Editing an antibody Fv against a bacterial DUF1330 domain-containing protein

The target is a bacterial DUF1330 domain-containing protein: MSKAYWVVRVSVKDEQGYPEYLAAAGAAFKQFGAKFIVRGGKFDLMEGSARERNVVVEFKDRTTAFACYESPEYRAAKAIRQKYADADLIIIDGAAD

The starting Fv, numbered sequentially along each chain, is: VH: QVQLVQSGAEVKKPGSSVKVSCKASGGDDFLEALSWVRQAPGQGLEWMGWINTELGKTNYAQKFQGRVIITADESSNTAYMELNSLKSEDTAVYYCAKKVYVVVKPPGPLTIKLKEIWGQGTMVTVSS VL: DIVLTQTPLSLPVSLGDQASISCRSSQSLLNSNGVTRLHWYLQKPGQSPKLLIYKVSNRASGVPDRFSGSGSGTDFTLKISRVEAEDLGVYFCSQVTQSPRTTFGAGTKLELK

Structure prediction before any mutation:
């Protein structure tokens, strides 16, 4: 089965509150075996527009990626994130081989 | 349990610089956000600045702007505070402090509570 | 910078008393997202400060329920319902409204009569 990914673009609006989201989300990611592939790395805007923080999280398959997003733990984290940040989040399949 | 361990006491002459270290251990492997706060003998608490390695940001109190440099080495989980052009008024205990969010599970609803971890403090004495 | 004024500066008590400490800010601490980051710390002699209350009224992990915080806007209060010997020390309020910039009150010394 192909891997699946959360691709998340974030604008942090409240720097004091955002770490609370990171702690809550971290618990959910650990439960679902998530792996950071990109975690707020330096980037260059080559075309179009971008948010200031970009994250890619890898899951073993699509079912696991969705299960994490729908979990009670991540729903609690999401409520915190939405108070302190604006985000665009998609769940996307990895390329075959 | 996360701990912050600071470097030892320093005696400095006016006009020199000091660099205090703060190493995180016993918990997460990375520094996220960390503040430096000082306390002159018999006085209150004074925030000097902050670093957030997750967001790639630093911020300094206006009083220290241009004299303080806060950095971090994520590979060693160590933050540093360097204060330049020392004056006798800089004699103080220097603390690092880190916010830690703790997930509190039942009985009752899942909640997240804040815990702050403070280093033991580093005495810096500036005298001629 | 936002100035925090604590009253009283010294608060003598007997064990078992209720204690009340005030913190007043030079401007509203209410952020546009509805959060107020007014915190309370206790520092015992020879020790680092310890967080007691964050965001006005939330007890930090491990803090007993005899500590409570209240207030809004510019006026905030820390209450101790029944003072115990371990509660003696200096109490500071702090604020982080213009994140991450922080200021502290001058402190209130809670001491035995």
């Amino acid at each position: 089965m192909s891997k699946a990914y959360w691709v998340v673009r974030v604008s942090v609006k409240d720097e004091q509150g955002y770490p609370e989201y990171l702690a809550a989300a971290g618990a959910a990611f650990k439960q679902f075996g998530a792996k950071f592939i990109v975690r707020g790395g330096k980037f260059d805007l080559m075309e179009g527009s971008a948010r200031e923080r970009n994250v890619v999280v890898e899951f073993k398959d699509r079912t696991t990626a969705f299960a994490c997003y729908e979990s009670p733990e991540y729903r609690a984290a999401k409520a915190i994130r939405q108070k302190y940040a604006d985000a665009d989040l998609i769940i996307i399949d990895g390329a075959a081989d | 349990q996360v701990q912050l361990v600071q470097s030892g006491a320093e005696v400095k002459k006016p006009g020199s610089s000091v660099k205090v270290s703060c190493k995180a251990s016993g918990g997460d492997d990375f520094l996220e956000a960390l503040s430096w706060v000082r306390q002159a003998p018999g006085q209150g608490l004074e925030w000097m600045g902050w670093i957030n390695t997750e967001l790639g940001k630093t911020n300094y109190a206006q009083k220290f702007q241009g004299r303080v440099i806060i950095t971090a080495d994520e590979s060693s989980n160590t933050a540093y505070m360097e204060l330049n052009s020392l004056k006798s008024e800089d004699t103080a205990v220097y603390y690092c402090a880190k916010k830690v969010y703790v997930v509190v599970k039942p009985p009752g609803p899942l909640t997240i509570k804040l815990k702050e971890i403070w280093g033991q403090g580093t005495m810096v004495t500036v005298s001629s | 910078d936002i100035v925090l004024t604590q009253t009283p500066l010294s608060l003598p008590v007997s064990l078992g008393d209720q204690a009340s400490i005030s913190c007043r800010s030079s401007q509203s601490l209410l952020n546009s997202n509805g959060v107020t980051r007014l915190h309370w710390y206790l520092q015992k002699p020879g020790q680092s400060p310890k967080l007691l209350i964050y965001k006005v009224s939330n007890r930090a992990s491990g803090v007993p329920d005899r500590f409570s915080g209240s207030g809004s806007g510019t006026d905030f209060t820390l209450k101790i319902s029944r003072v115990e010997a371990e509660d003696l020390g200096v109490y500071f309020c702090s604020q982080v409204t213009q994140s991450p910039r922080t200021t502290f009150g001058a402190g209130t010394k809670l001491e035995l009569k």

All structures and changes in binding described here are predictions, not measurements.

Heavy Lys105Ile + Leu110Met is favored by the calculation. Neither CDR-H3 position had a steady contact before. Now Ile105 lies against target Ala27, Gln31 and Glu73, and Met110 against target Ala24, Glu73 and Ala76. Covering these alanine-rich helices with nonpolar side chains plausibly helps, though neither edit can be credited alone. This becomes the running best.

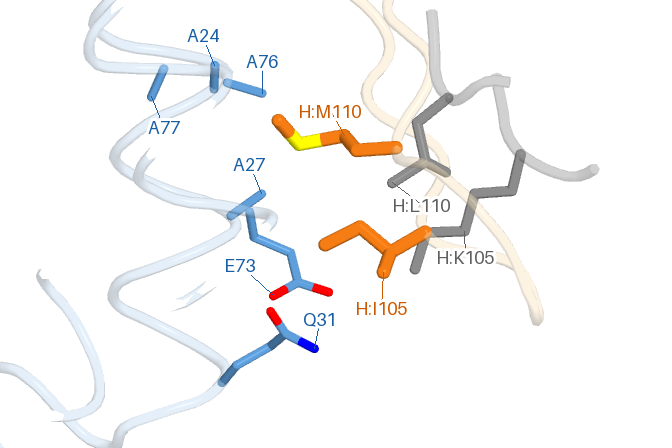
Heavy Lys105Ile + Leu110Met near target Ala24, Ala27 and Glu73, with old side chains gray, new ones orange and target residues blue. Dashes in these pictures mark polar contacts in a single prediction; only those that persist from model to model count as bonds in the text.

Light Asn33Leu leaves computed binding about level. This CDR-L1 residue trades its hydrogen bond to target Asp14 for packing against Lys13 and Asp14. Light Asn31 picks up a hydrogen bond to that aspartate, which may compensate. The edit is not kept.

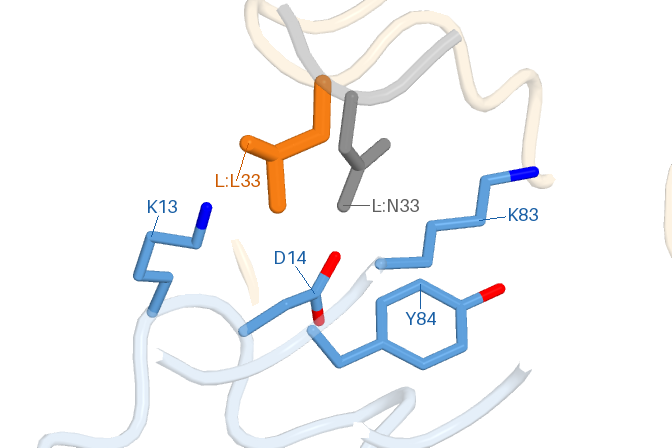
Light Asn33Leu beside target Lys13 and Asp14.

With heavy Gly56Arg, computed binding goes up. The CDR-H2 glycine had no steady contact, whereas arginine reaches a target loop, hydrogen bonding to the backbone of Gly40 and resting against Lys42. That added reach probably explains the gain, and the edit joins the running best.

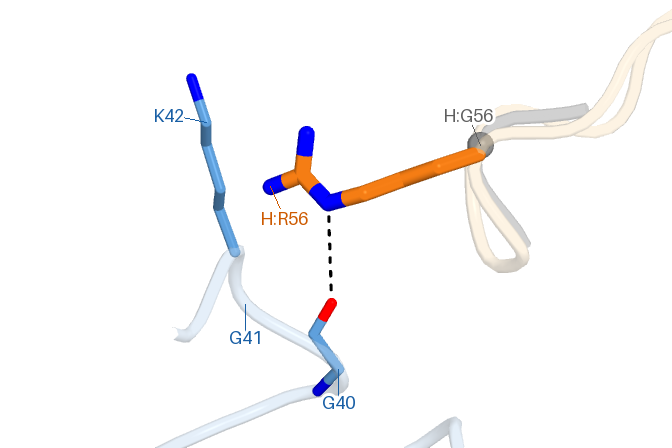
Heavy Gly56Arg with target Gly40, Gly41 and Lys42.

The calculation disfavors heavy Asp29Ala + Asn52Lys + Leu55Phe. Lys52 forms a salt bridge with target Glu15, which the asparagine only grazed, but heavy Asp29 and Glu54 both lose theirs with target Arg39. Phe55 leaves the leucine's place among target Val12, Glu15 and Tyr18 for Gly41 and Lys42. The ring may fit that place poorly, and the mutant is dropped.

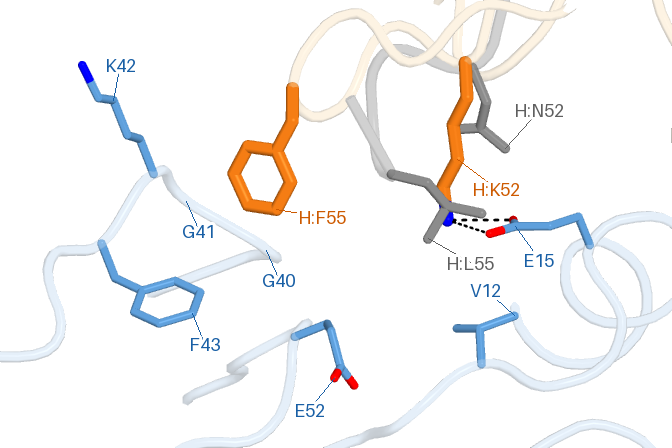
Heavy Leu55Phe and Asn52Lys near target Val12, Glu15, Gly41 and Lys42, with the old binder laid onto the new pose.

Heavy Asp29Gln + light Asn33Ile makes little difference to computed binding. Gln29 gives up the salt bridge to target Arg39. Ile33 replaces hydrogen bonds to target Asp14 and the Lys83 backbone with packing against Asp14 and Tyr84, while light Asn31 again bonds to Asp14. The lost links appear dispensable, and the running best stands.

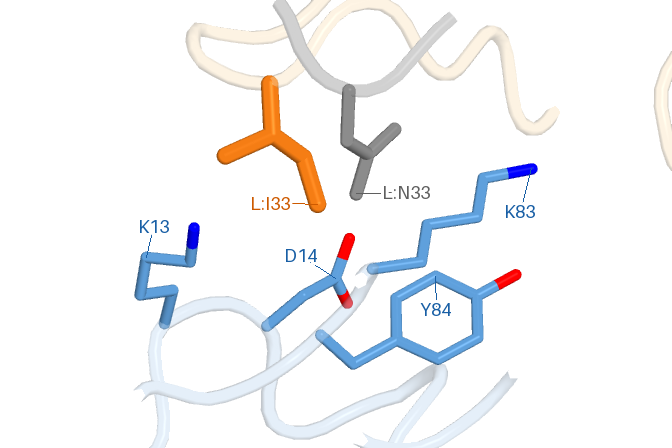
Light Asn33Ile among target Asp14, Lys83 and Tyr84.

For heavy Asp29Phe + Tyr101Phe + light Thr102Ile, computed binding holds steady. Phe29 loses the bridge to target Arg39, and light Ile102 only brushes target Gln16. Phe101 covers target Pro19 and Glu20 as the tyrosine did, suggesting that the hydroxyl matters little here. None of the edits is kept.

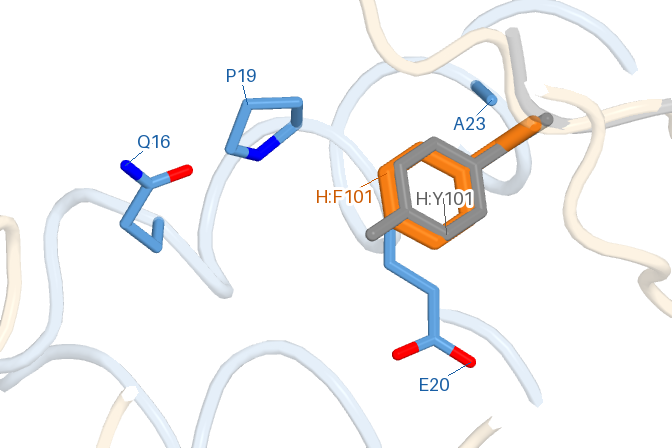
Heavy Tyr101Phe beside target Pro19 and Glu20.

Heavy Glu32Asp + Tyr101Ser is neither favored nor disfavored by the calculation. The shorter Asp32 no longer reaches target Pro19, and Ser101 only skims Pro19, Glu20 and Ala23. Heavy Met110 and Ile112 gain contact with target Ala76 and Ile80, respectively, perhaps offsetting the missing ring. The running best is unchanged.

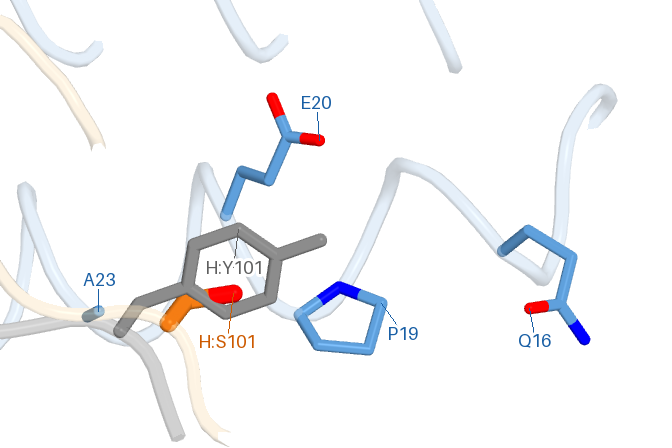
Heavy Tyr101Ser near target Pro19, Glu20 and Ala23.

Computed binding hardly moves with light Asn33Ser, which is set aside. Serine keeps the hydrogen bond to the target Lys83 backbone and touches Tyr84, while the bond to target Asp14 passes to light Asn31. That neighbor's ability to step in may be why position 33 is so tolerant.

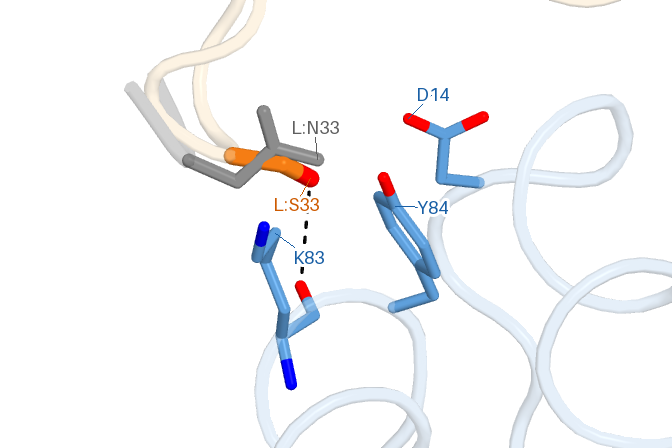
Light Asn33Ser with target Asp14, Lys83 and Tyr84.

Heavy Leu55Lys + Tyr101Ile + light Val96Asn sends computed binding sharply down. Lys55 gains a salt bridge to target Glu15 but abandons the packing against Val12 and Tyr18, and heavy Trp50 loses contact with Glu15. Ile101 still covers target Pro19 and Glu20, while light Asn96 hydrogen bonds to target Gln16 where valine leaned on it. The new polar links may be poor substitutes for nonpolar packing, and the mutant is discarded.

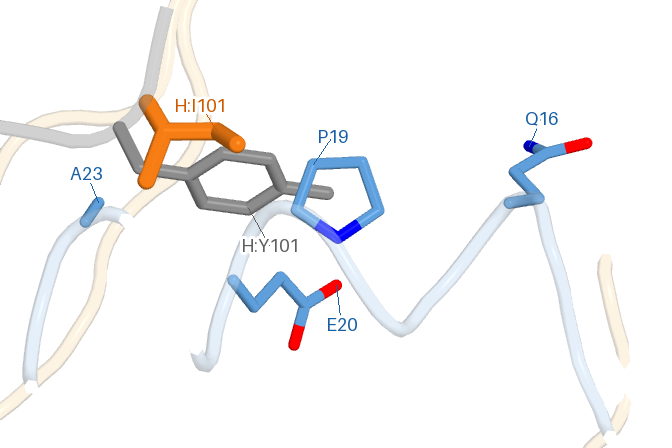
Heavy Tyr101Ile beside target Pro19, Glu20 and Ala23.

After heavy Asn52Pro + Arg56Tyr, computed binding is much the same, so neither edit stays. Pro52 remains marginal at target Glu15. Tyr56 loses the hydrogen bond to target Gly40 but still lies against Lys42, and heavy Glu32 takes up a salt bridge to target Arg39. Reaching this loop may matter more than the particular bond arginine makes.

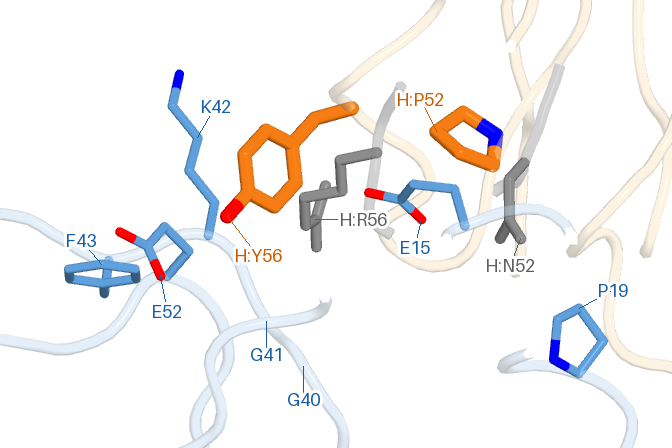
Heavy Arg56Tyr and Asn52Pro near target Glu15, Gly40 and Lys42.

Heavy Asn52Tyr + Glu54Tyr + light Asn33Glu comes out about even in the calculation. Tyr54 forfeits salt bridges to target Arg39 and Arg53, but keeps the backbone hydrogen bond with Arg53 and spreads over Tyr18, Pro19 and Leu22. Tyr52 meets target Glu15 and hydrogen bonds to Gln16, while light Glu33 puts a like charge near target Asp14. Gains and losses may cancel, and the running best remains.

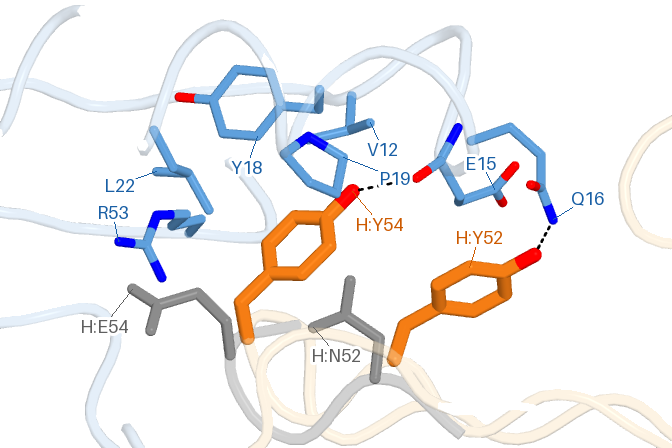
Heavy Glu54Tyr and Asn52Tyr among target Glu15, Gln16, Tyr18, Leu22 and Arg53.

Heavy Glu54Ser + Leu55Tyr + light Asn31Gly is strongly disfavored by the calculation and is not kept. Ser54 retains only the backbone hydrogen bond with target Arg53, losing both the salt bridges and the packing. Tyr55 still touches target Val12 and Glu15 but exchanges Tyr18 for Glu52. Light position 31 has no steady contact either way, so the thinner CDR-H2 contact is the likelier cause.

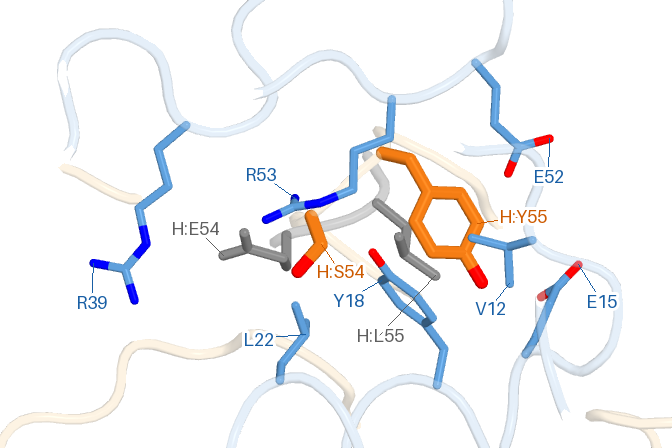
Heavy Leu55Tyr and Glu54Ser near target Val12, Tyr18, Arg39 and Arg53.

Computed binding goes down steeply with heavy Asn52Ile + Tyr101Gly, and this pair is also dropped. Ile52 settles against target Glu15 and Pro19, but Gly101 leaves Pro19 and Glu20 and only skims Ala23 and Ala24. The pose shifts, parting heavy Trp50 from target Glu15 and heavy Arg56 from target Lys42. Since a mutant with Ser101 held level, glycine's flexibility or the branched Ile52 may matter more than the missing ring.

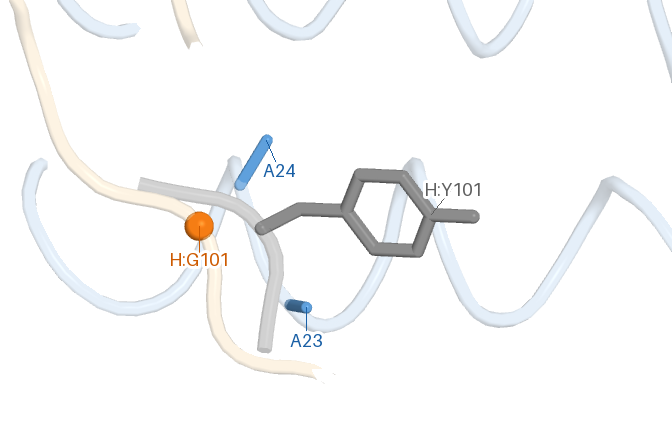
Heavy Tyr101Gly near target Ala23 and Ala24, with the old binder laid onto the new pose.

Light Asn33Leu, now tried with heavy Arg56 present, again leaves computed binding essentially unchanged. Leucine rests against target Asp14 without the hydrogen bonds to Asp14 and the Lys83 backbone, and light Asn31 once more bonds to the aspartate. Asn33 stays.

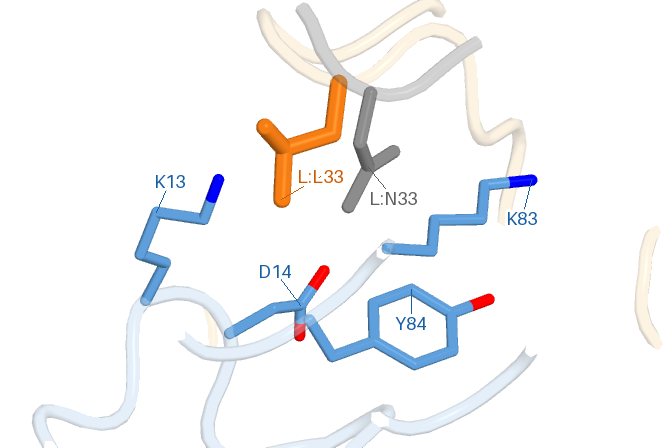
Light Asn33Leu beside target Asp14 and Lys83.

The calculation favors heavy Glu32Asp + Met110Leu + light Pro100Ser, which becomes the running best. Asp32 withdraws from target Pro19, and the restored Leu110 only brushes target Ala24 and Ala76, where methionine lay against Ala24 and Glu73. In CDR-L3, Ser100 keeps proline's contact with target Gln16 and adds hydrogen bonds to Glu15 and Gln16. Heavy Tyr101 also bonds to the Gln16 backbone. The serine is a plausible source of the gain, though it is never tested alone.

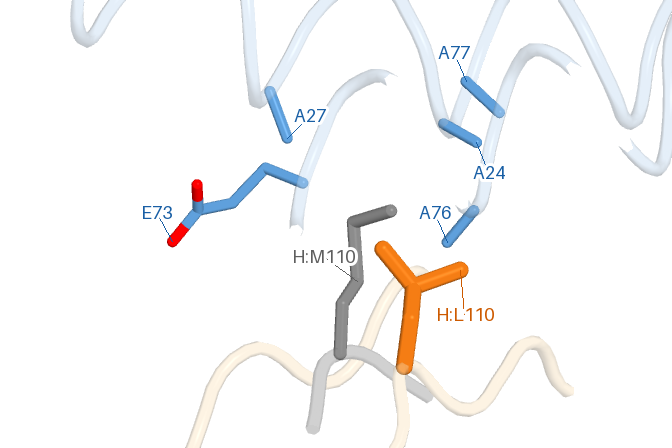
Heavy Met110Leu near target Ala24, Glu73 and Ala76.

The best design overall carries heavy Glu32Asp + Gly56Arg + Lys105Ile + light Pro100Ser. Its computed binding is far above that of the start, and its interface is predicted with confidence: VH: QVQLVQSGAEVKKPGSSVKVSCKASGGDDFLDALSWVRQAPGQGLEWMGWINTELRKTNYAQKFQGRVIITADESSNTAYMELNSLKSEDTAVYYCAKKVYVVVIPPGPLTIKLKEIWGQGTMVTVSS VL: DIVLTQTPLSLPVSLGDQASISCRSSQSLLNSNGVTRLHWYLQKPGQSPKLLIYKVSNRASGVPDRFSGSGSGTDFTLKISRVEAEDLGVYFCSQVTQSSRTTFGAGTKLELK

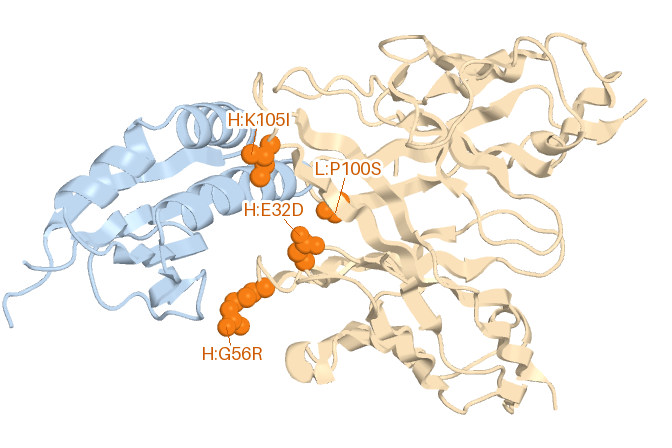
The final complex, with the target pale blue, the binder pale orange and side chains that differ from the start as orange spheres.

The predictions favor a binder that surrounds target Asp14, Glu15 and Gln16 with both polar partners and packing. Light Arg37 and heavy Lys57 pair with the two acids, light Ser100 supplies hydrogen bonds, and heavy Trp50 and light Val96 provide nonpolar surface. Along the adjoining target helix, light Lys55 pairs with Glu20, heavy Tyr101 covers Pro19, and the nonpolar heavy Val103 and Ile105 meet Ala23 and Ala27.

In CDR-H2, the predictions favor leucine at heavy 55, against target Val12 and Tyr18. Heavy 54 appears to need either glutamate for target Arg39 and Arg53 or a ring that covers the nearby surface. Heavy 56 does better with a side chain long enough to reach the target's Gly40 to Lys42 loop. Light 33 and heavy 29 tolerate varied replacements without gaining from them. The changes to avoid, each seen only alongside other edits, are replacing heavy Leu55, shrinking heavy Glu54 to serine, making light Val96 polar and putting glycine at heavy 101.